# Tuning a minibinder against a GntR family regulator

The target is a DNA-binding GntR family transcriptional regulator from Mycobacteriales.

Target sequence: MTYSAADRVFDEVKELILTCELPGGELISEGEIAQRCEVSRTPVREAFLRLSAEGWMKLYPKRGALIVPIGEQEARDVVDARVVVESHAATSVVGSSAALADLVDRLEQNLAAHRATDPADAAQFARLDAQFHQLIVGAGDNALLGDFYVSLGERQRRMTAARLGRGHSVVDVIFDDHEALAKVLADGDADGFARLLVAHLHRVHG

Starting binder sequence: MSFEEKADRLAELTADYAMEKYGVTAEEAEEIKREALEELRRAGDESEVDFVLAYFRLARERRE

Co-folded model of the target and the binder:
């Protein structure tokens, strides 16, 4: 498969949406994106069609693309889906001492990266937040759930970026919660993980 | 694995949680799965995320 201009535009615009640099409710044009990405309008139109099919945009002929806002209802459903998938993964990983040890090491690396991140870099904090949870799901050794979480994780990453825009103090809350989650996993306590996960998600996104 | 097969597996995974949180019965969980699949089919949507989000929305709506 060849990486096309439309693929590049899709990736770049999606990144702007996930970081909230293109916030929900903003109307953008094909021309603006064509100029920004230094391409013709044809690959932009193709990319917009794909972004719309994934639910990130609503397309209005001759007016442009509306960035779909994060709905309150969708946010609640994403939290529910995360509780299910991440708790299931935690139960699976604690049943394998090798997988658990490897996961805990990777989570500690993630926490170190979080601590070292420039306090102003909201996009990096949202990426690290998403990575933390993706590591847990991936360690559960379930290809269906791993693949599913790639897409769910995009919704989560955008939600975290939006939350950071409302107040940067949540960065410390996320760090403290992630530290606690990693610790209960290291102790092999999947039930404790599930309880702390619910509390964490409600504290950050609730 | 087809989209419908993936949806079946994801719904199976979520059924216990939906029954506990939203009070749906096992029969209702099966109906919710079918309704979510039909909703996505009508929209031409084969996103697993959209299926799971529709599933939870429908589960909640049955209790309200």
């Amino acid at each position: 498969m060849t990486y096309s201009a439309a693929d590049r535009v899709f990736d770049e615009v999606k990144e702007l949406i996930l970081t909230c640099e293109l916030p929900g409710g903003e109307l953008i044009s094909e021309g603006e994106i064509a100029q920004r990405c230094e391409v013709s309008r044809t690959p932009v139109r193709e990319a917009f069609l794909r972004l719309s099919a994934e639910g990130w945009m609503k397309l209005y002929p001759k007016r442009g693309a509306l960035i779909v806002p994060i709905g309150e209802q969708e946010a609640r459903d994403v939290v529910d889906a995360r509780v299910v998938v991440e708790s299931h993964a935690a139960t699976s990983v604690v049943g394998s001492s090798a997988a658990l040890a490897d996961l805990v090491d990777r989570l500690e690396q993630n926490l170190a990266a979080h601590r070292a991140t420039d306090p102003a870099d909201a996009a990096q904090f949202a990426r690290l937040d998403a990575q933390f949870h993706q590591l847990i799901v991936g360690a559960g050794d379930n290809a269906l759930l791993g693949d599913f979480y790639v897409s769910l994780g995009e919704r989560q990453r955008r939600m975290t970026a939006a939350r950071l825009g409302r107040g940067h103090s949540v960065v410390d809350v996320i760090f403290d919660d992630h530290e606690a989650l990693a610790k209960v996993l290291a102790d092999g306590d999947a039930d404790g993980f599930a309880r702390l996960l619910v509390a964490h998600l409600h504290r950050v996104h609730g | 694995m087809s989209f419908e097969e993936k949806a079946d597996r994801l719904a199976e995974l979520t059924a216990d949680y939906a029954m506990e949180k939203y009070g749906v019965t096992a029969e209702e969980a099966e109906e919710i799965k079918r309704e979510a699949l039909e909703e996505l089919r009508r929209a031409g949507d084969e996103s697993e995320v959209d299926f799971v989000l529709a599933y939870f929305r429908l589960a909640r709506e049955r209790r309200e």

All structures and binding changes described here are computed predictions, not laboratory measurements.

## 1. Mutant L13G

Leu13, in the binder's first helix, rests against target Val84, His88 and Leu145. After L13G, the predicted interface is far less stable.

The mutant cannot be placed reliably on the target. Glycine removes the hydrophobic side chain and favors helices poorly, and either effect could explain the loss. The starting design remains the running best.

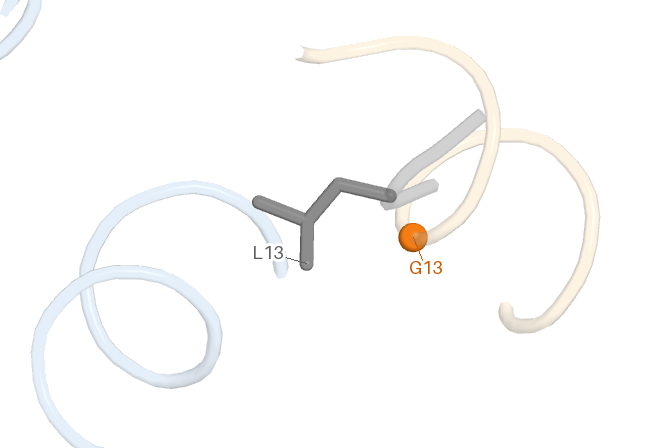
L13G with the old binder overlaid on the new pose, old side chain gray and new orange; target residues, blue in close-ups, are too distant to appear. In every panel, a dashed line is a polar contact in that particular model; some don't hold up in repeat predictions, and the text doesn't count them.

## 2. Mutant Y22T/R57Y

Binder Tyr22 hydrogen-bonds to target Asp80, while binder Arg57 only grazes target Asp77. Compared with the running best, Y22T/R57Y shows a large loss of predicted affinity.

Its binding geometry is uncertain. Threonine may be too short to reach Asp80, and tyrosine removes a positive charge near Asp77, but the two effects cannot be separated.

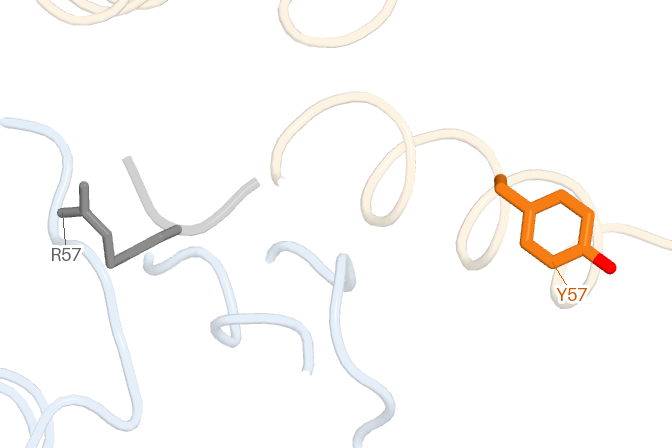
R57Y with the old binder overlaid on the new pose and no target residue near enough to draw.

## 3. Mutant K21A/L53M

Binder Lys21 forms a salt bridge with target Asp80, and Leu53, in the binder's third helix, touches target Asp77 and Val78. With K21A/L53M, the modelled complex weakens greatly.

No dependable pose emerges. Alanine cannot keep the salt bridge, and flexible methionine may fit less snugly than leucine. Either could be responsible.

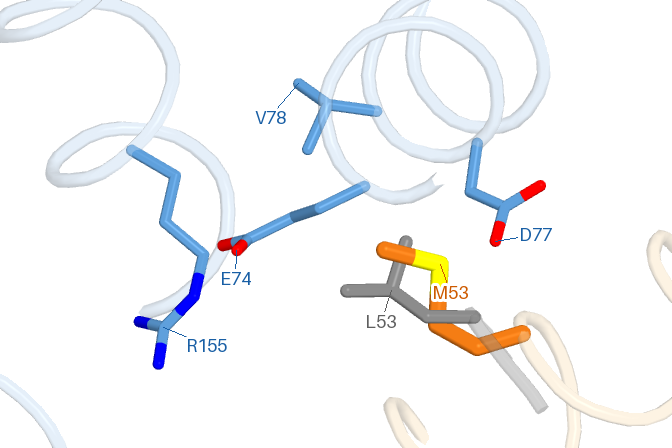
L53M with target Glu74, Asp77, Val78 and Arg155.

## 4. Mutant K6L

Lys6, early in the binder's first helix, lies against target Leu144. The interface after K6L is predicted to be less stable.

Leucine might seem a natural partner for another leucine, but the mutant's placement is uncertain, and contacts do not explain the loss.

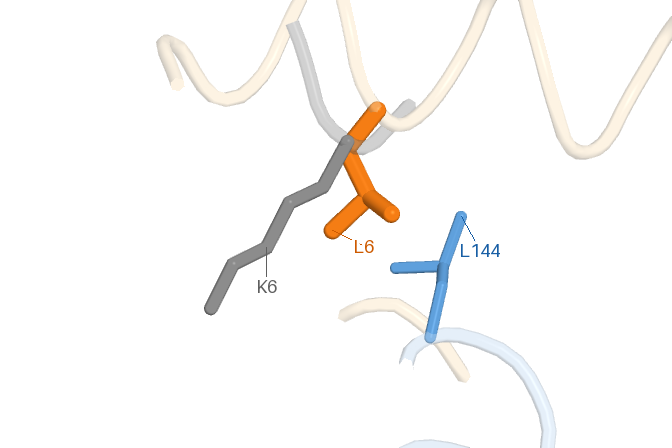
K6L with target Leu144.

## 5. Mutant R57M

R57M replaces only the third-helix arginine that brushes target Asp77. Relative to the running best, this binder shows a large loss of computed affinity.

The new contacts are unresolved. Methionine is long but uncharged, so the loss suggests that attraction to the acidic target surface matters more than arginine's light contact implies.

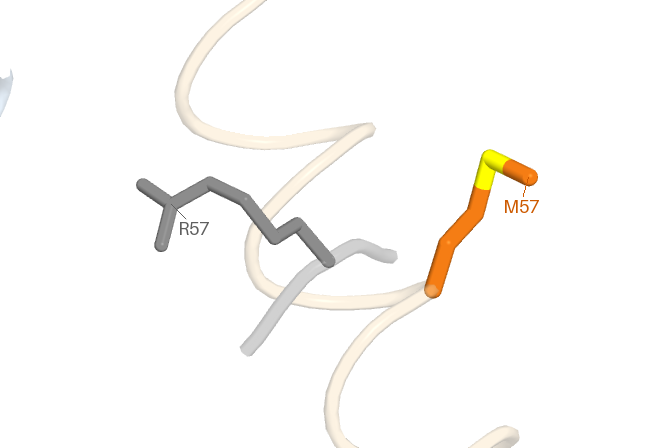
R57M with the old binder overlaid on the new pose and no target residue within drawing range.

## 6. Mutant Y17F/L53Y

Binder Tyr17 hydrogen-bonds to target Asp80 and also touches target Val83 and Val84, while binder Leu53 meets target Asp77 and Val78. Owing to Y17F/L53Y, the complex is expected to weaken sharply.

The prediction gives no trustworthy arrangement. Phenylalanine lacks the hydrogen-bonding hydroxyl, and tyrosine may be too bulky at position 53.

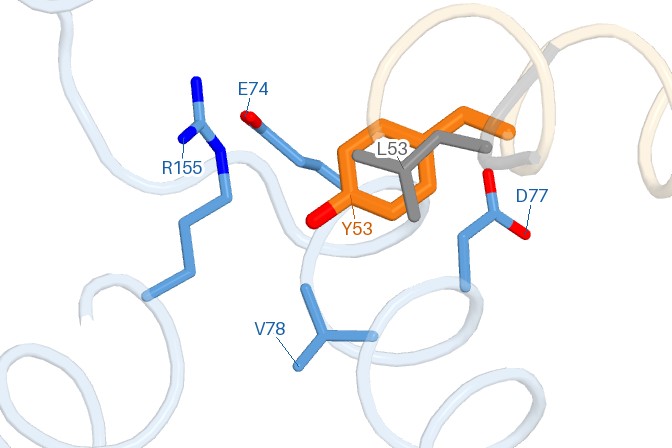
L53Y with target Glu74, Asp77, Val78 and Arg155.

## 7. Mutant L10G/R60Y

Binder Leu10 contacts target Leu144 and Phe148. Binder Arg60 hydrogen-bonds to target Gln73 and pairs with target Asp77, close to the like charge of target Arg76. After L10G/R60Y, the modelled interface is much less stable.

The pose is unreliable. Lost hydrophobic contact, a loosened helix and a missing salt bridge could all outweigh any relief of repulsion.

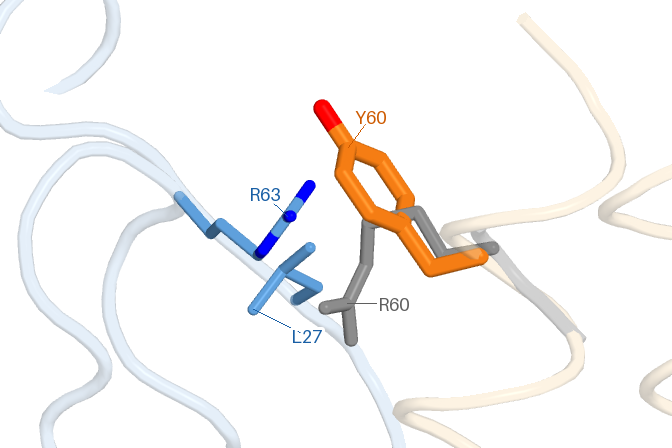
R60Y with target Leu27 and Arg63, the old binder overlaid on the new pose.

## 8. Mutant R9L/Y17R

Binder Arg9 leans on target Leu144, and binder Tyr17 spans target Asp80, Val83 and Val84. Against the running best, R9L/Y17R shows a steep fall in predicted affinity.

Its contacts cannot be assigned with confidence. Arginine could in principle pair with Asp80 but probably covers the valines less well than a ring does. R9L may also contribute.

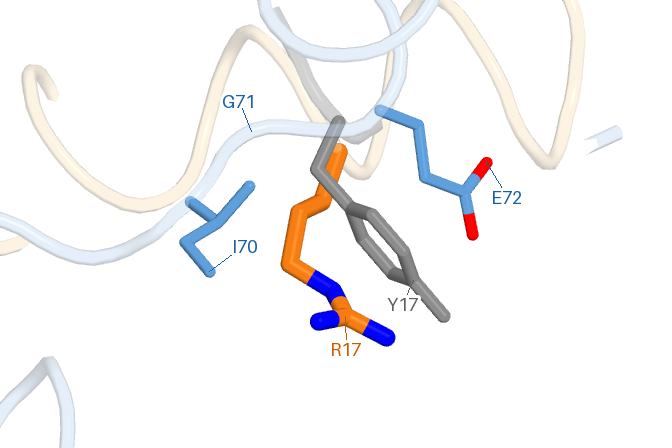
Y17R with target Ile70, Gly71 and Glu72, the old binder overlaid on the new pose.

## 9. Mutant V49I/R57Y

Val49, early in the binder's third helix, sits among target Phe148, Ser151 and Leu152, while binder Arg57 skims target Asp77. With V49I/R57Y, the predicted complex weakens.

The docking is again uncertain. Isoleucine's extra carbon may crowd its site, and tyrosine removes the same charge that R57M does.

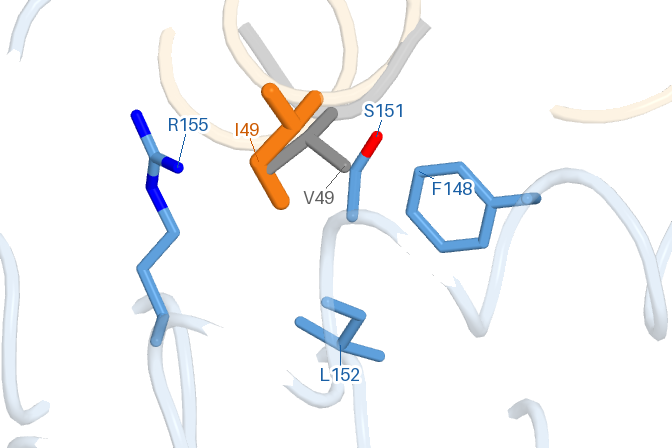
V49I with target Phe148, Ser151, Leu152 and Arg155.

## 10. Mutant V49Q/R60Q

Binder Val49 occupies the largely hydrophobic site at target Phe148 and Leu152, and binder Arg60 engages target Gln73 and Asp77. The computed interface after V49Q/R60Q is far less stable.

No clear binding mode is found. The pair plausibly puts a polar amide in nonpolar surroundings while giving up a salt bridge.

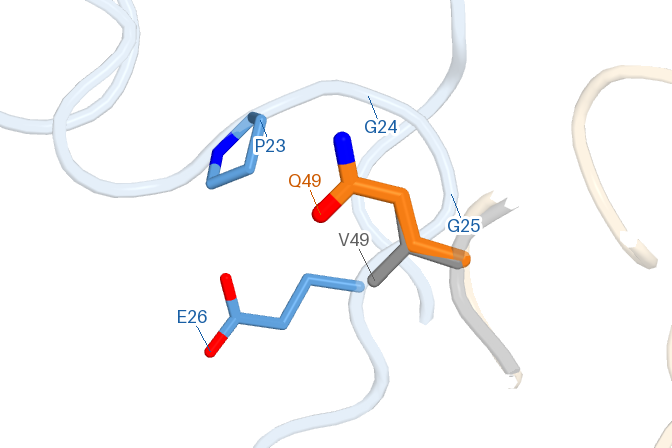
V49Q with target Pro23, Gly24, Gly25 and Glu26, the old binder overlaid on the new pose.

## 11. Mutant R9S/F56Y

Binder Arg9 touches target Leu144, and Phe56, in the binder's third helix, covers target Asp77, Asp80 and Ala81. Compared with the running best, R9S/F56Y shows a large drop in expected affinity.

Its position on the target is doubtful. Serine may fall short of Leu144, or the added tyrosine hydroxyl may find no room. The starting design is still the running best.

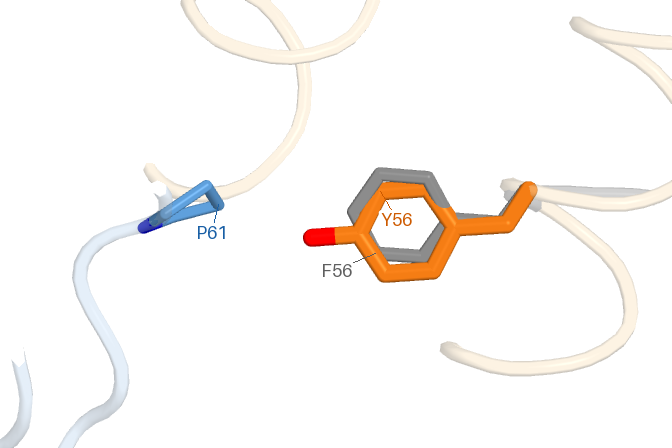
F56Y with target Pro61, the old binder overlaid on the new pose.

## 12. Mutant S47L

Binder Ser47, in the loop before the third helix, has no persistent contact with the target. Owing to S47L, the modelled complex strengthens.

The leucine reaches target Glu54, and binder Leu53 gains a contact with target Glu74. The larger side chain probably extends the interface by lying along the hydrocarbon part of Glu54. S47L is carried forward.

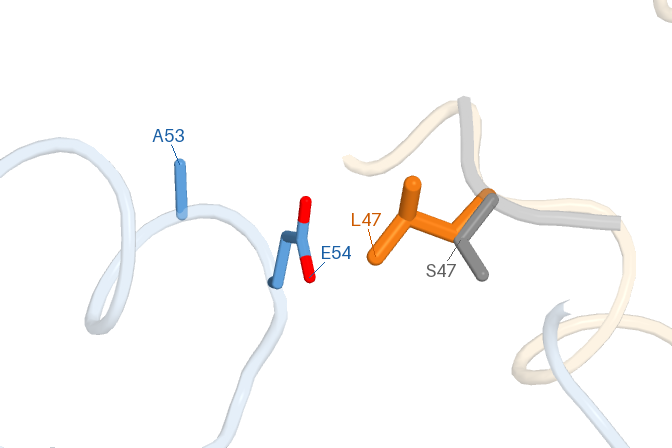
S47L with target Ala53 and Glu54.

## 13. Mutant R9K/Y17F

In the new running best, binder Arg9 still meets target Leu144, and binder Tyr17 hydrogen-bonds to target Asp80 beside Val83 and Val84. After R9K/Y17F, the predicted interface is less stable.

The lysine scarcely reaches Leu144, while the phenylalanine lies against target Val84, His88 and Leu145. Binder Lys6 loses target Leu144, binder Leu13 loses target His88, and binder Lys21 loses its salt bridge to Asp80. New salt bridges from binder Arg57 and Arg60 to target Asp77 and Asp80, respectively, apparently do not compensate. The tyrosine hydroxyl may hold the first helix in position, although R9K could share the blame. Neither replacement is kept.

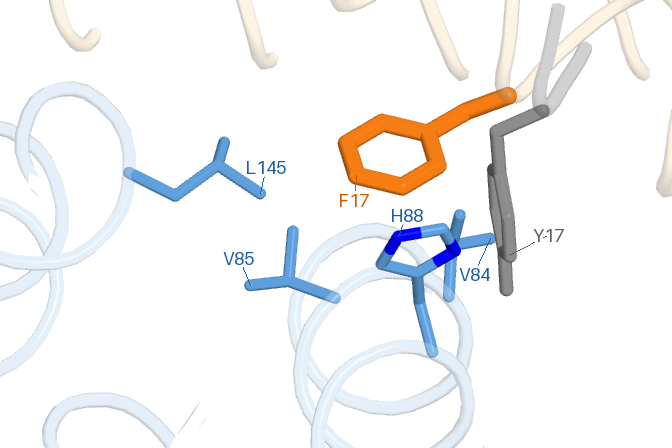
Y17F with target Val84, Val85, His88 and Leu145, the old binder overlaid on the new pose.

## 14. Mutant T14S/D45N

Thr14, in the binder's first helix, contacts target Val84, while binder Asp45 lies in a loop with no lasting target contact. Relative to the running best, T14S/D45N shows a large gain in predicted affinity.

The serine only grazes Val84, and the asparagine finds no steady partner. Elsewhere, binder Val52 now touches target Ala81, and binder Arg60 rests against target Arg76. A smaller residue at position 14 may let the helices settle closer, while removing a negative charge may ease the approach to an acidic surface. Neither replacement is tested alone, and both are carried forward.

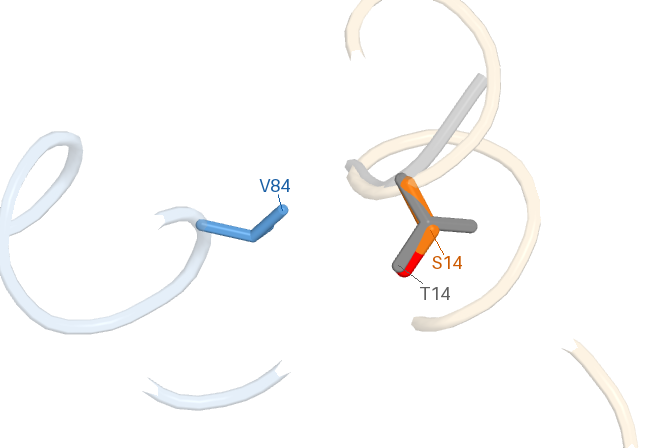
T14S with target Val84.

## 15. Mutant E46F/E48L

Binder Glu46 is a loop residue without a consistent target partner, and Glu48, in the binder's third helix, touches target Phe148. With E46F/E48L, the complex is predicted to strengthen.

The leucine keeps the Phe148 contact, while the new phenylalanine makes no stable contact with the target. Leucine probably suits the aromatic ring better than glutamate does, and shedding two negative charges may also help. The pair joins the running best.

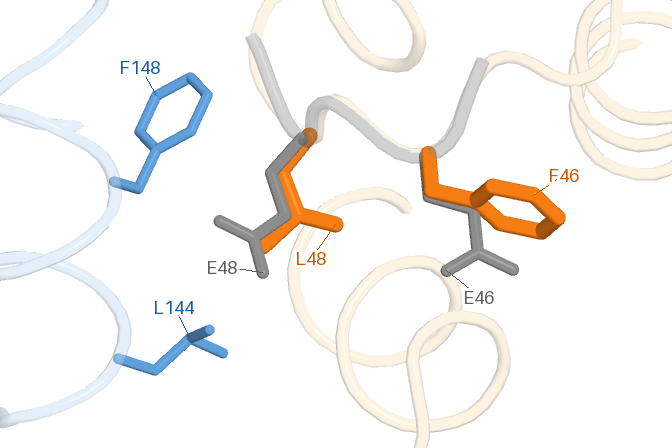
E46F/E48L with target Leu144 and Phe148.

## 16. Mutant R57N/R60Q

Binder Arg57 now shares a backbone hydrogen bond with target Asp77. Binder Arg60 forms a salt bridge with that aspartate, hydrogen-bonds to target Gln73 and touches target Arg76. The modelled interface after R57N/R60Q is less stable.

Both new residues contact only Gln73, with the glutamine keeping the hydrogen bond, and binder Leu53 loses target Glu74. Neutral amides appear to be poor substitutes for positive charge near Asp77. Both arginines stay.

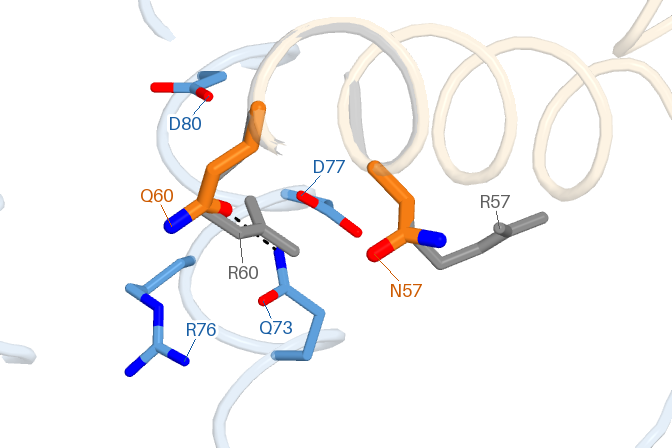
R57N/R60Q with target Gln73, Arg76, Asp77 and Asp80.

## 17. Mutant V49A

In the running best, binder Val49 nestles against target Ser151, Leu152 and Arg155. By comparison, the binder carrying V49A shows a large loss of computed affinity.

The alanine touches only target Phe148. Binder Leu53 trades target Glu74 for Arg155, and binder Arg60 presses against target Gln73. Alanine probably underfills the site and lets the third helix shift. Valine is retained.

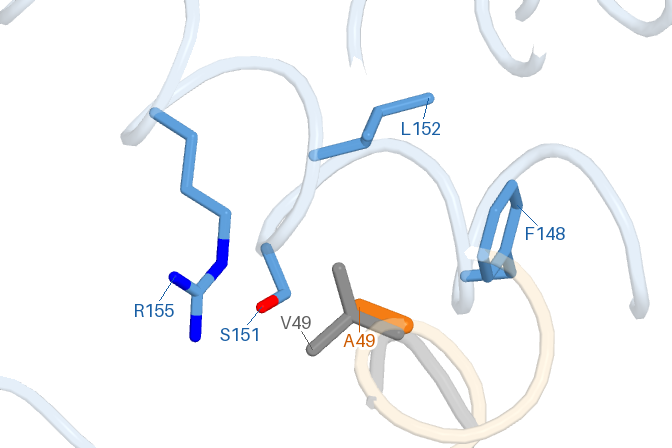
V49A with target Phe148, Ser151, Leu152 and Arg155.

## The resulting design

The overall best is mutant 15, which carries T14S/D45N/E46F/S47L/E48L. Its interface is confidently modelled, and its predicted binding is far better than that of the starting design.

Final binder sequence: MSFEEKADRLAELSADYAMEKYGVTAEEAEEIKREALEELRRAGNFLLVDFVLAYFRLARERRE

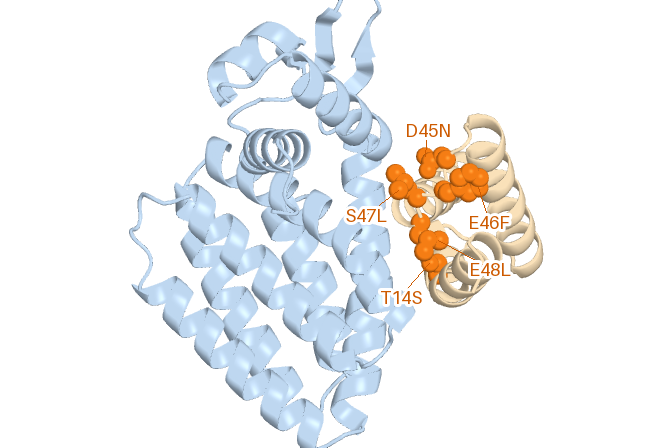
The whole final complex, with the target pale blue, the binder pale orange and the side chains that differ from the start as orange spheres.

## What this target wants from a binder

The predictions favor a hydrophobic center supplied by two binder helices. On the first, Leu10 covers target Phe148, and Leu13 meets target His88 and Leu145. On the third, Leu48, Val49, Val52, Leu53 and Phe56 cover a surface that includes target Val78, Ala81, Phe148 and Leu152. Valine fares best among the residues tried at position 49, although only alanine is tested alone.

Around this center, the predictions favor hydrogen-bond donors and positive charges facing the target's aspartates. Binder Tyr17, Lys21 and Tyr22 converge on target Asp80, and binder Arg57 and Arg60 engage target Asp77. Acidic residues have a place where they find a partner: binder Asp50 pairs with target Arg155, and binder Glu64 with target Arg76.

The predicted gains come with leucine at binder position 47 and a less acidic, more hydrophobic stretch from 45 to 48, accompanied by serine at 14. Single replacements argue against stripping side chains from binder Leu13 or Val49, or exchanging binder Lys6 or Arg57 for nonpolar residues. Paired replacements suggest, less directly, that a binder should also keep its polar links to target Asp77 and Asp80.